# Side-chain substitutions in a minibinder against TorD

The target is the chaperone protein TorD from Budviciaceae.

Target sequence: MSQDQQLALICQHRATIYAWFSGLFAKELDADGIARLHSAAVGQWLASLADEPSLAAAVNQFQQSLSALNLRQDAVLELSADFAGLFLMPKPVETQPYASVHTSGDATPKFKQQSCTDMQAQLAQLGLSLNSAFKEPEDHLAVLLELISYLAYAVAEQEKNSQPLLVLQKQQIELLLSWLPAFSQACRQHDPFGFYASLANMMVTFIQADRLWLAENQNNLVH

Starting binder sequence: MKKEDLNITVEHLILEPKGDPDRRWLAIVRFKRVVQAYRVKEETEEEAEEKAIELFREHLANL

In silico complex, binder last:
């Protein structure tokens, strides 16, 4: 297997993981979504992620929180309430899933607008736009995660010109990691059941590992 | 591999190609330890699911 074929397989895997996290933060889980999370296929896939030592603790914690859903009287209703309380309410501010909320320790409304404007310009350069049914701004966590999934998938399809796409992914990952650790900590403090807290922790842990992987691949650039 | 052995999710993409009136789908197909995501261009969710299953079968055949 060539290095280009190995890169394509790895990036298809990375695209899948980012897409999975994006979907889970984009909207509430319904009964079918919860059932899919409990499936043998997802369980086996999560076990394979835990084979990576840097991810094992976070994946195991998420699997425990997923199993604990069986103890809830109405998991669908209770997870919807948790999602709304963490991500849809005006408070707590620290769990709001928007880059603009977190990226300005001294920010004004102008700074929030600039983050969305930067994303609009980047999406336009990639020939992308938000689905009209998705009623969140361009700096929403789910949008940022799907962008990285898109870029990784593009690498999997373009074996020769992957480096510019990998650079863009590194830039987006640095943006996410500038605020996602604080976001994850806030979810831990405010999530009454802990499902979304463990999901956020697993996401941050994965993105941190992916940053390291990308740094190694930037060092392998051909002269 | 049978369709019922798969865990499949199909959702509209949040990020769509500009100027493309067709719906864009993200399909995630899981079987044992193998998981793939596909961006597919089909008219319906059901058609996107079937395309994703086809692509997944090709992927397994090439492992």
């Amino acid at each position: 297997m060539s290095q280009d074929q190995q890169l394509a397989l790895i990036c298809q895997h990375r695209a899948t993981i980012y897409a999975w996290f994006s979907g889970l933060f984009a909207k509430e889980l319904d009964a079918d979504g919860i059932a899919r999370l409990h499936s043998a296929a997802v369980g086996q896939w999560l076990a394979s992620l835990a084979d990576e030592p840097s991810l094992a603790a976070a994946v195991n914690q998420f699997q425990q929180s997923l199993s604990a859903l069986n103890l809830r009287q109405d998991a669908v209703l209770e997870l919807s309430a948790d999602f709304a309380g963490l991500f849809l309410m005006p408070k707590p501010v620290e769990t709001q899933p928007y880059a603009s909320v977190h990226t300005s320790g001294d920010a004004t409304p102008k700074f929030k607008q600039q983050s969305c404007t930067d994303m609009q310009a980047q999406l336009a350069q990639l020939g992308l736009s938000l689905n009209s049914a998705f009623k969140e701004p361009e700096d929403h966590l789910a949008v940022l995660l799907e962008l990285i999934s898109y870029l990784a998938y593009a690498v999997a399809e373009q074996e020769k010109n992957s480096q510019p796409l990998l650079v863009l992914q590194k830039q987006q990952i640095e943006l996410l990691l500038s605020w996602l650790p604080a976001f994850s900590q806030a979810c831990r403090q405010h999530d009454p059941f802990g499902f979304y807290a463990s999901l956020a922790n697993m996401m941050v842990t994965f993105i941190q590992a992916d940053r390291l992987w990308l740094a190694e691949n930037q060092n392998n650039l051909v002269h | 591999m049978k369709k019922e052995d798969l865990n499949i999710t199909v959702e509209h993409l949040i990020l769509e190609p500009k100027g493309d009136p067709d719906r864009r789908w993200l399909a995630i197909v899981r079987f044992k330890r193998v998981v793939q995501a596909y961006r597919v261009k089909e008219e319906t969710e059901e058609e996107a699911e079937e395309k994703a299953i086809e692509l997944f079968r090709e992927h397994l055949a090439n492992l």

All structures and binding effects described here are computed predictions, not measurements.

Round 1. The starting design is the first template, the best design so far, and only an improvement replaces it. R39K shortens an arginine on binder strand 4 that rests against target Y150 and Y153. The predicted interaction is essentially unaffected. Lysine keeps only the Y153 contact, suggesting that arginine's longer reach adds little.

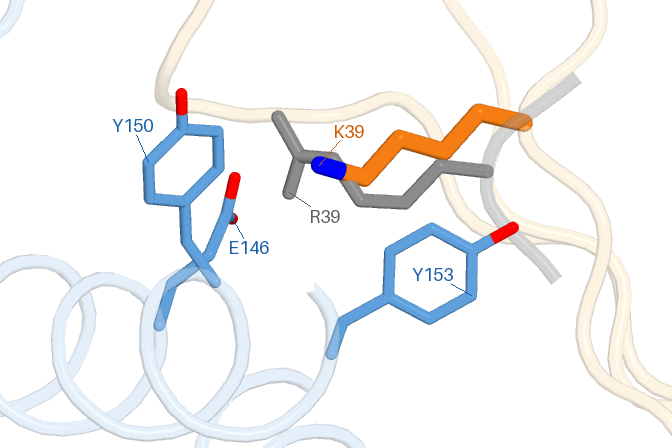
R39K, with the old side chain in gray, the new one in orange, and target E146, Y150 and Y153 in blue. In every panel, a dashed line is a polar contact in that particular model; some don't hold up in repeat predictions, and the text doesn't count them.

Round 2. Y38Q replaces a strand 4 tyrosine that grazes target Q12 and Y153. The variant is modelled as neither stronger nor weaker than the template. Glutamine just brushes Y153, so this position probably lies at the margin of the interface.

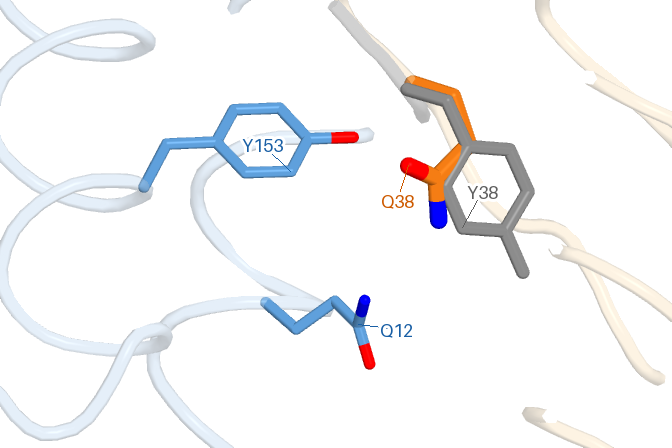
Y38Q with target Q12 and Y153.

Round 3. Q36G removes a strand 4 side chain that lies against target Q12 and hydrogen-bonds to it. This neither helps nor hurts computed binding. Glycine only skims target Q12 and T16, and this template apparently can spare the bond.

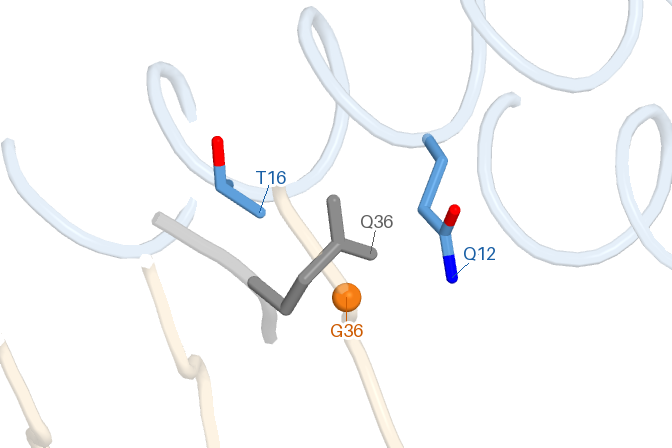
Q36G with target Q12 and T16.

Round 4. P17Y puts an aromatic ring on strand 2, where proline lightly touches target G127 and L128. The modelled interaction stays about the same. Tyrosine sits more fully against both, but binder K18 loses contact with target L128 and S129, which may cancel the gain.

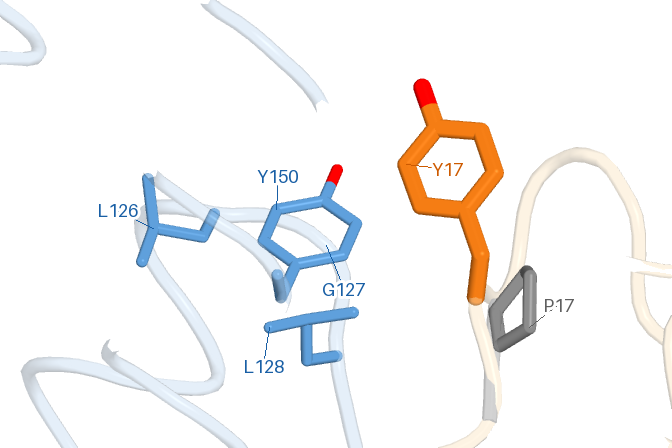
P17Y with target L126, G127, L128 and Y150.

Round 5. P17N swaps that same proline, at the edge of target G127 and L128, for a small amide. The variant is predicted to be the stronger binder and becomes the template. Asparagine meets L128, binder R30 reaches target W45, and the backbone of binder R39 bonds to target Y153, although K18 loses the same contacts as before. The benefit may come from small adjustments across the binder's sheet.

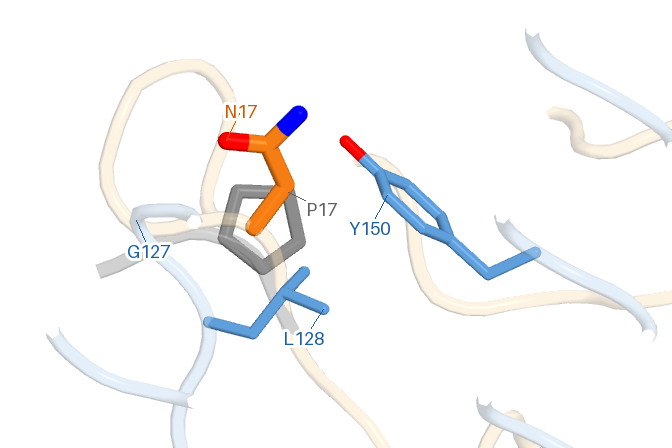
P17N with target G127, L128 and Y150.

Round 6. Q36G, now on the N17 template, again removes the glutamine bonded to target Q12. This time it hurts predicted binding. Glycine scarcely reaches Q12, and neighboring binder A37 no longer rests on target T16. Set beside round 3, this suggests that the cost of a flexible residue in this strand depends on the rest of the design.

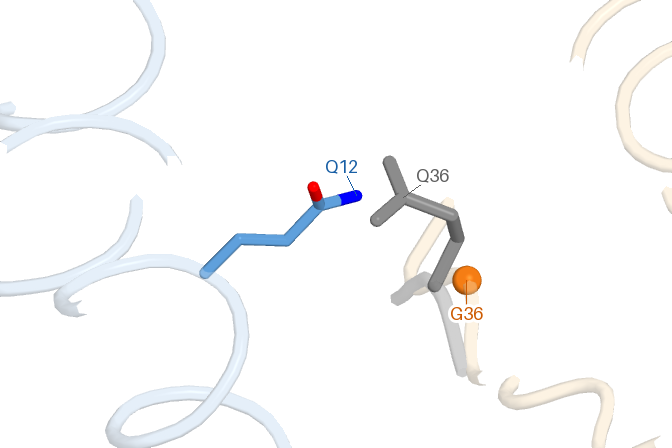
Q36G with target Q12.

Round 7. N17L exchanges the asparagine lying against target L128 for a hydrophobic side chain of similar size. The computed interaction suffers. Leucine still meets L128, but packing is lost between binder V35 and target T16, and between binder Q36 and target Q12. The local contacts do not explain the drop.

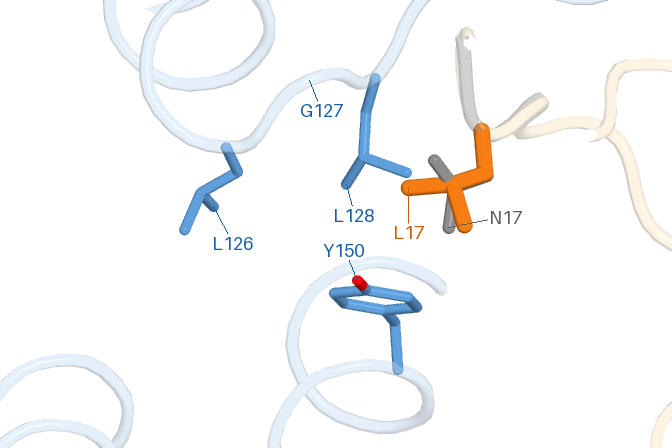
N17L with target L126, G127, L128 and Y150.

Round 8. Q36K puts a positive charge in place of the amide bonded to target Q12. The variant is expected to be the weaker binder. Lysine hardly touches Q12, and binder N7 and L13 lose hydrogen bonds to target S39 and N131, respectively. New contacts, including a salt bridge from binder E45 to target R36, apparently fail to compensate.

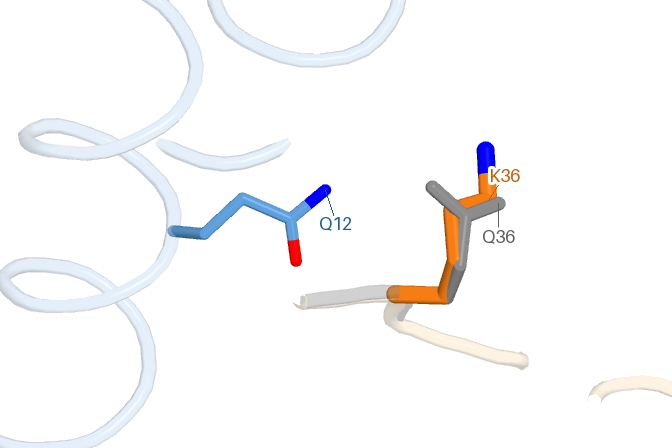
Q36K with target Q12, the old binder overlaid on the new pose.

Round 9. L13H alters a binder loop residue that leans on target E146 and bonds through its backbone to target N131. It hurts predicted binding badly. The variant cannot be placed reliably on the target, so there are no new contacts to interpret. A polar ring may disturb the way this loop sits.

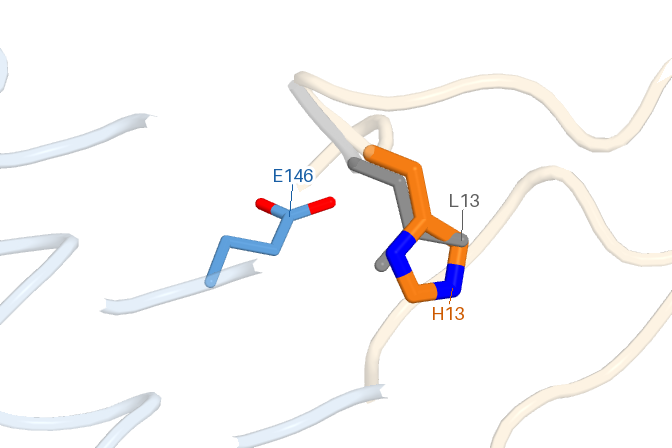
L13H with target E146.

Round 10. I14P changes the next loop residue, which nestles against target F134, A142 and E146 and makes backbone hydrogen bonds to target N131 and E146. The modelled interaction suffers. Proline keeps the N131 bond and touches E146, but loses F134 and A142, and neither it nor binder L15 bonds to E146. Proline lacks a backbone NH, which likely accounts for part of the loss.

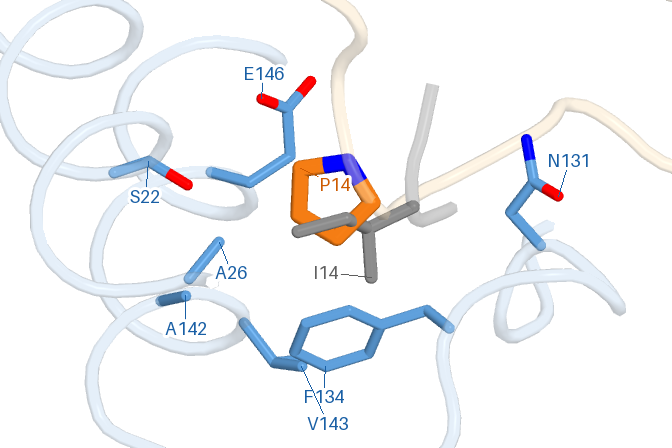
I14P with target residues including N131, F134, A142 and E146.

Round 11. I8E introduces an acid on strand 1, where isoleucine only grazes target R36. The variant is predicted to be a far weaker binder. It has no dependable bound position, and so slight a contact cannot explain that. Isoleucine may instead support the binder's own core, where a charge would be costly.

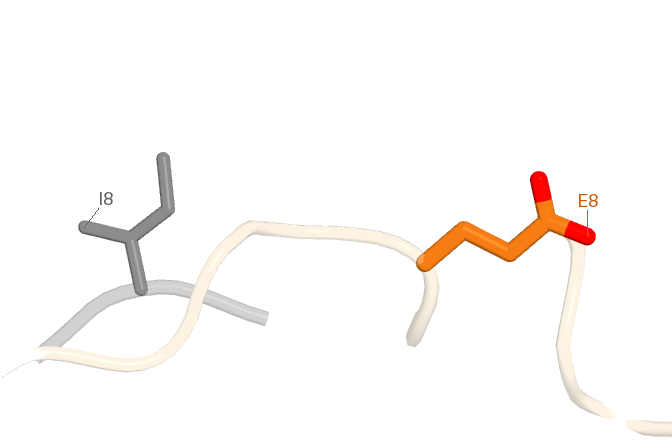
I8E overlaid on the earlier design's pose, with no target residue near enough to draw.

Round 12. R39F replaces the arginine that lies along target Y150 and Y153, its backbone bonded to the latter. The substitution greatly helps computed binding and joins the template. The binder shifts, setting phenylalanine against target A15, T16, A19 and Y153, while binder E11 forms a salt bridge with target R36. This largely nonpolar patch between helices probably suits a ring better than charged arginine or lysine.

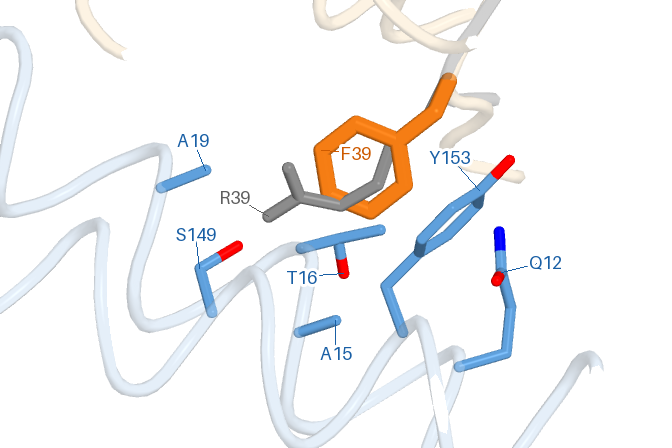
R39F with target residues including A15, T16, A19 and Y153, the old binder overlaid on the new pose.

Round 13. R24F changes a strand 3 arginine that has no lasting contact with the target. The predicted interaction benefits, and the substitution is carried forward. Phenylalanine settles against target L128 and Y150, and binder R30 gains a hydrogen bond to target Q44, though some polar contacts elsewhere disappear. Covering the leucine and tyrosine with a hydrophobic side chain is the likely advantage.

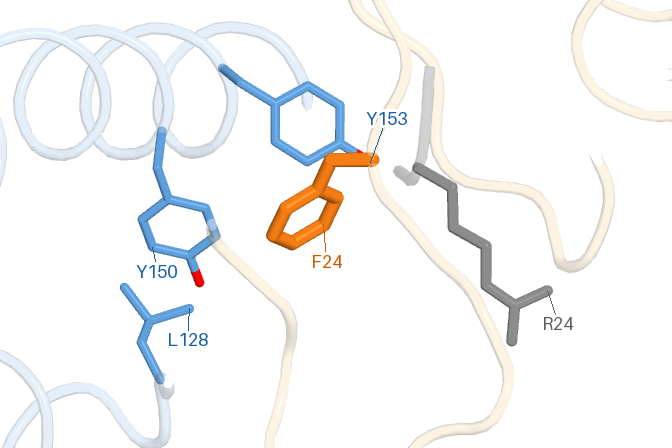
R24F with target L128, Y150 and Y153.

Round 14. E16M replaces a strand 2 glutamate that touches target N131 and pairs backbone to backbone with target S129. The variant is modelled as neither stronger nor weaker. Methionine gives up the N131 contact but keeps the pairing, suggesting that the backbone matters most here.

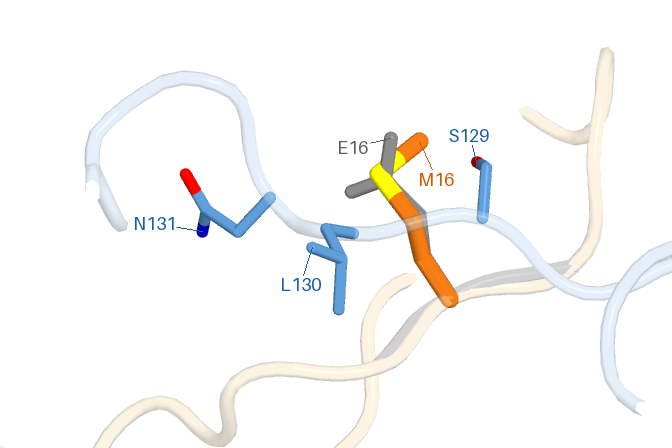
E16M with target S129, L130 and N131.

Round 15. N17K lengthens a residue that, in this template, only skims target G127, L128 and Y150. It neither helps nor hurts predicted binding. Lysine lies against L128 and Y150 and hydrogen-bonds to Y150 and the backbone of target L126. Those bonds may merely repay the cost of displacing water and restraining a flexible side chain.

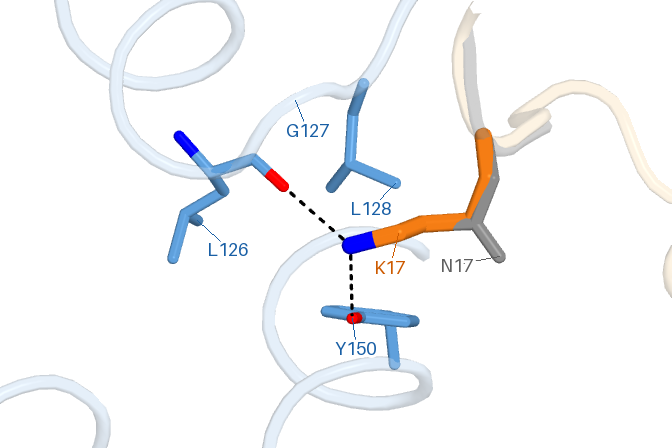
N17K with target L126, G127, L128 and Y150.

Round 16. F24P puts proline in place of the ring covering target L128 and Y150. The computed interaction suffers severely. Proline makes no stable contact, the binder moves, and target R36 loses its salt bridge to binder E11 and ends up near the like charge of binder R30. Beyond removing the ring, proline probably distorts strand 3.

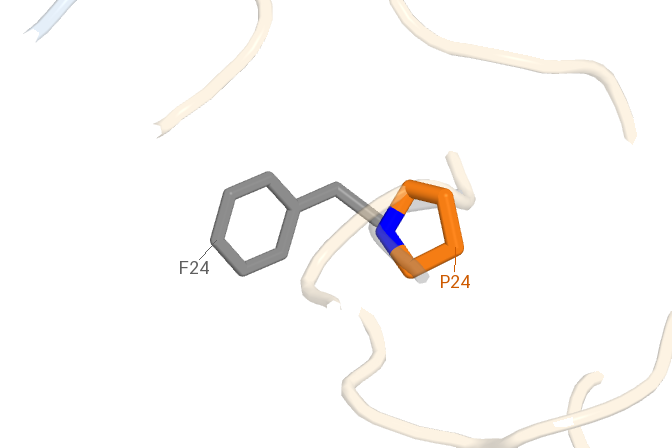
F24P, with the old binder overlaid on the new pose and no target residue near enough to draw.

Round 17. F24M trades the same ring on target L128 and Y150 for a flexible nonpolar chain. The variant is expected to bind about as well as the template, which stays unchanged. Methionine keeps the Y150 contact, and binder K41 reaches target Y153. Hydrophobic contact seems to matter more here than aromaticity.

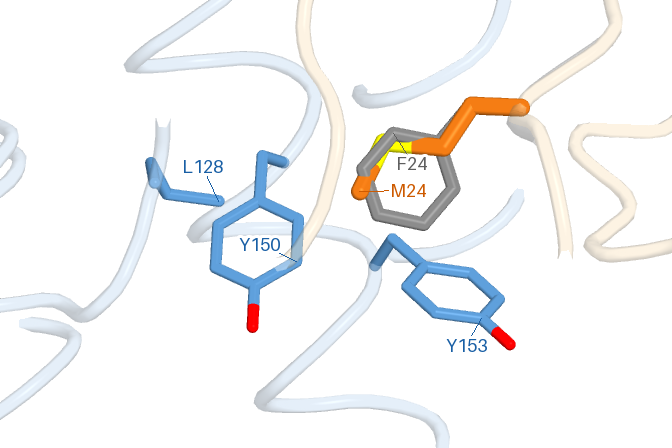
F24M with target L128, Y150 and Y153.

The best design overall comes from round 13 and carries P17N, R24F and R39F. Its interface is modelled with confidence, and it is predicted to bind far better than the start.

Final binder sequence: MKKEDLNITVEHLILENKGDPDRFWLAIVRFKRVVQAYFVKEETEEEAEEKAIELFREHLANL

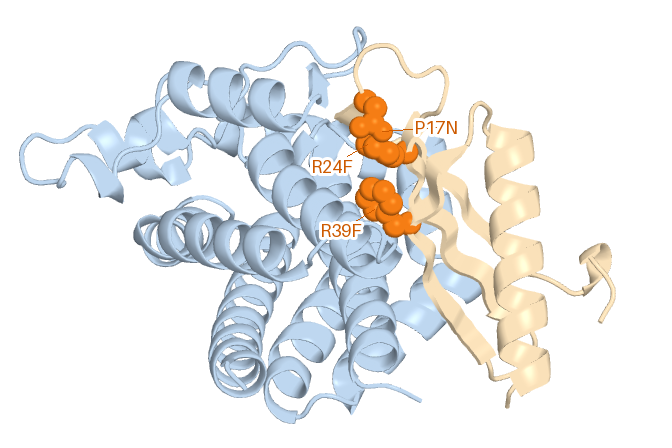
The final complex, with the target in pale blue, the binder in pale orange and the side chains that differ from the start as orange spheres.

Against TorD, the predictions favor hydrophobic side chains on the binder's sheet: phenylalanine at 39 for target A15, S149, Y150 and Y153, and phenylalanine or methionine at 24 for target Y150. They also favor keeping the binder's nonpolar L13, I14 and L15 around target E146, with backbone hydrogen bonds running from binder positions 14, 16 and 18 to target N131, S129 and G127. In the final model, binder L26, I28, V35 and A37 add nonpolar contacts around target T16 and W45, and binder E11 pairs with target R36, although none of these five is varied.

Binder positions 16 and 38 tolerate the substitutions tried. Position 17 favors asparagine, with lysine comparable on the final template, and glutamine is the safest choice at 36. The predictions argue against proline at binder positions 14 and 24, histidine at 13, leucine at 17 and glutamate at 8, even though that last position hardly meets the target.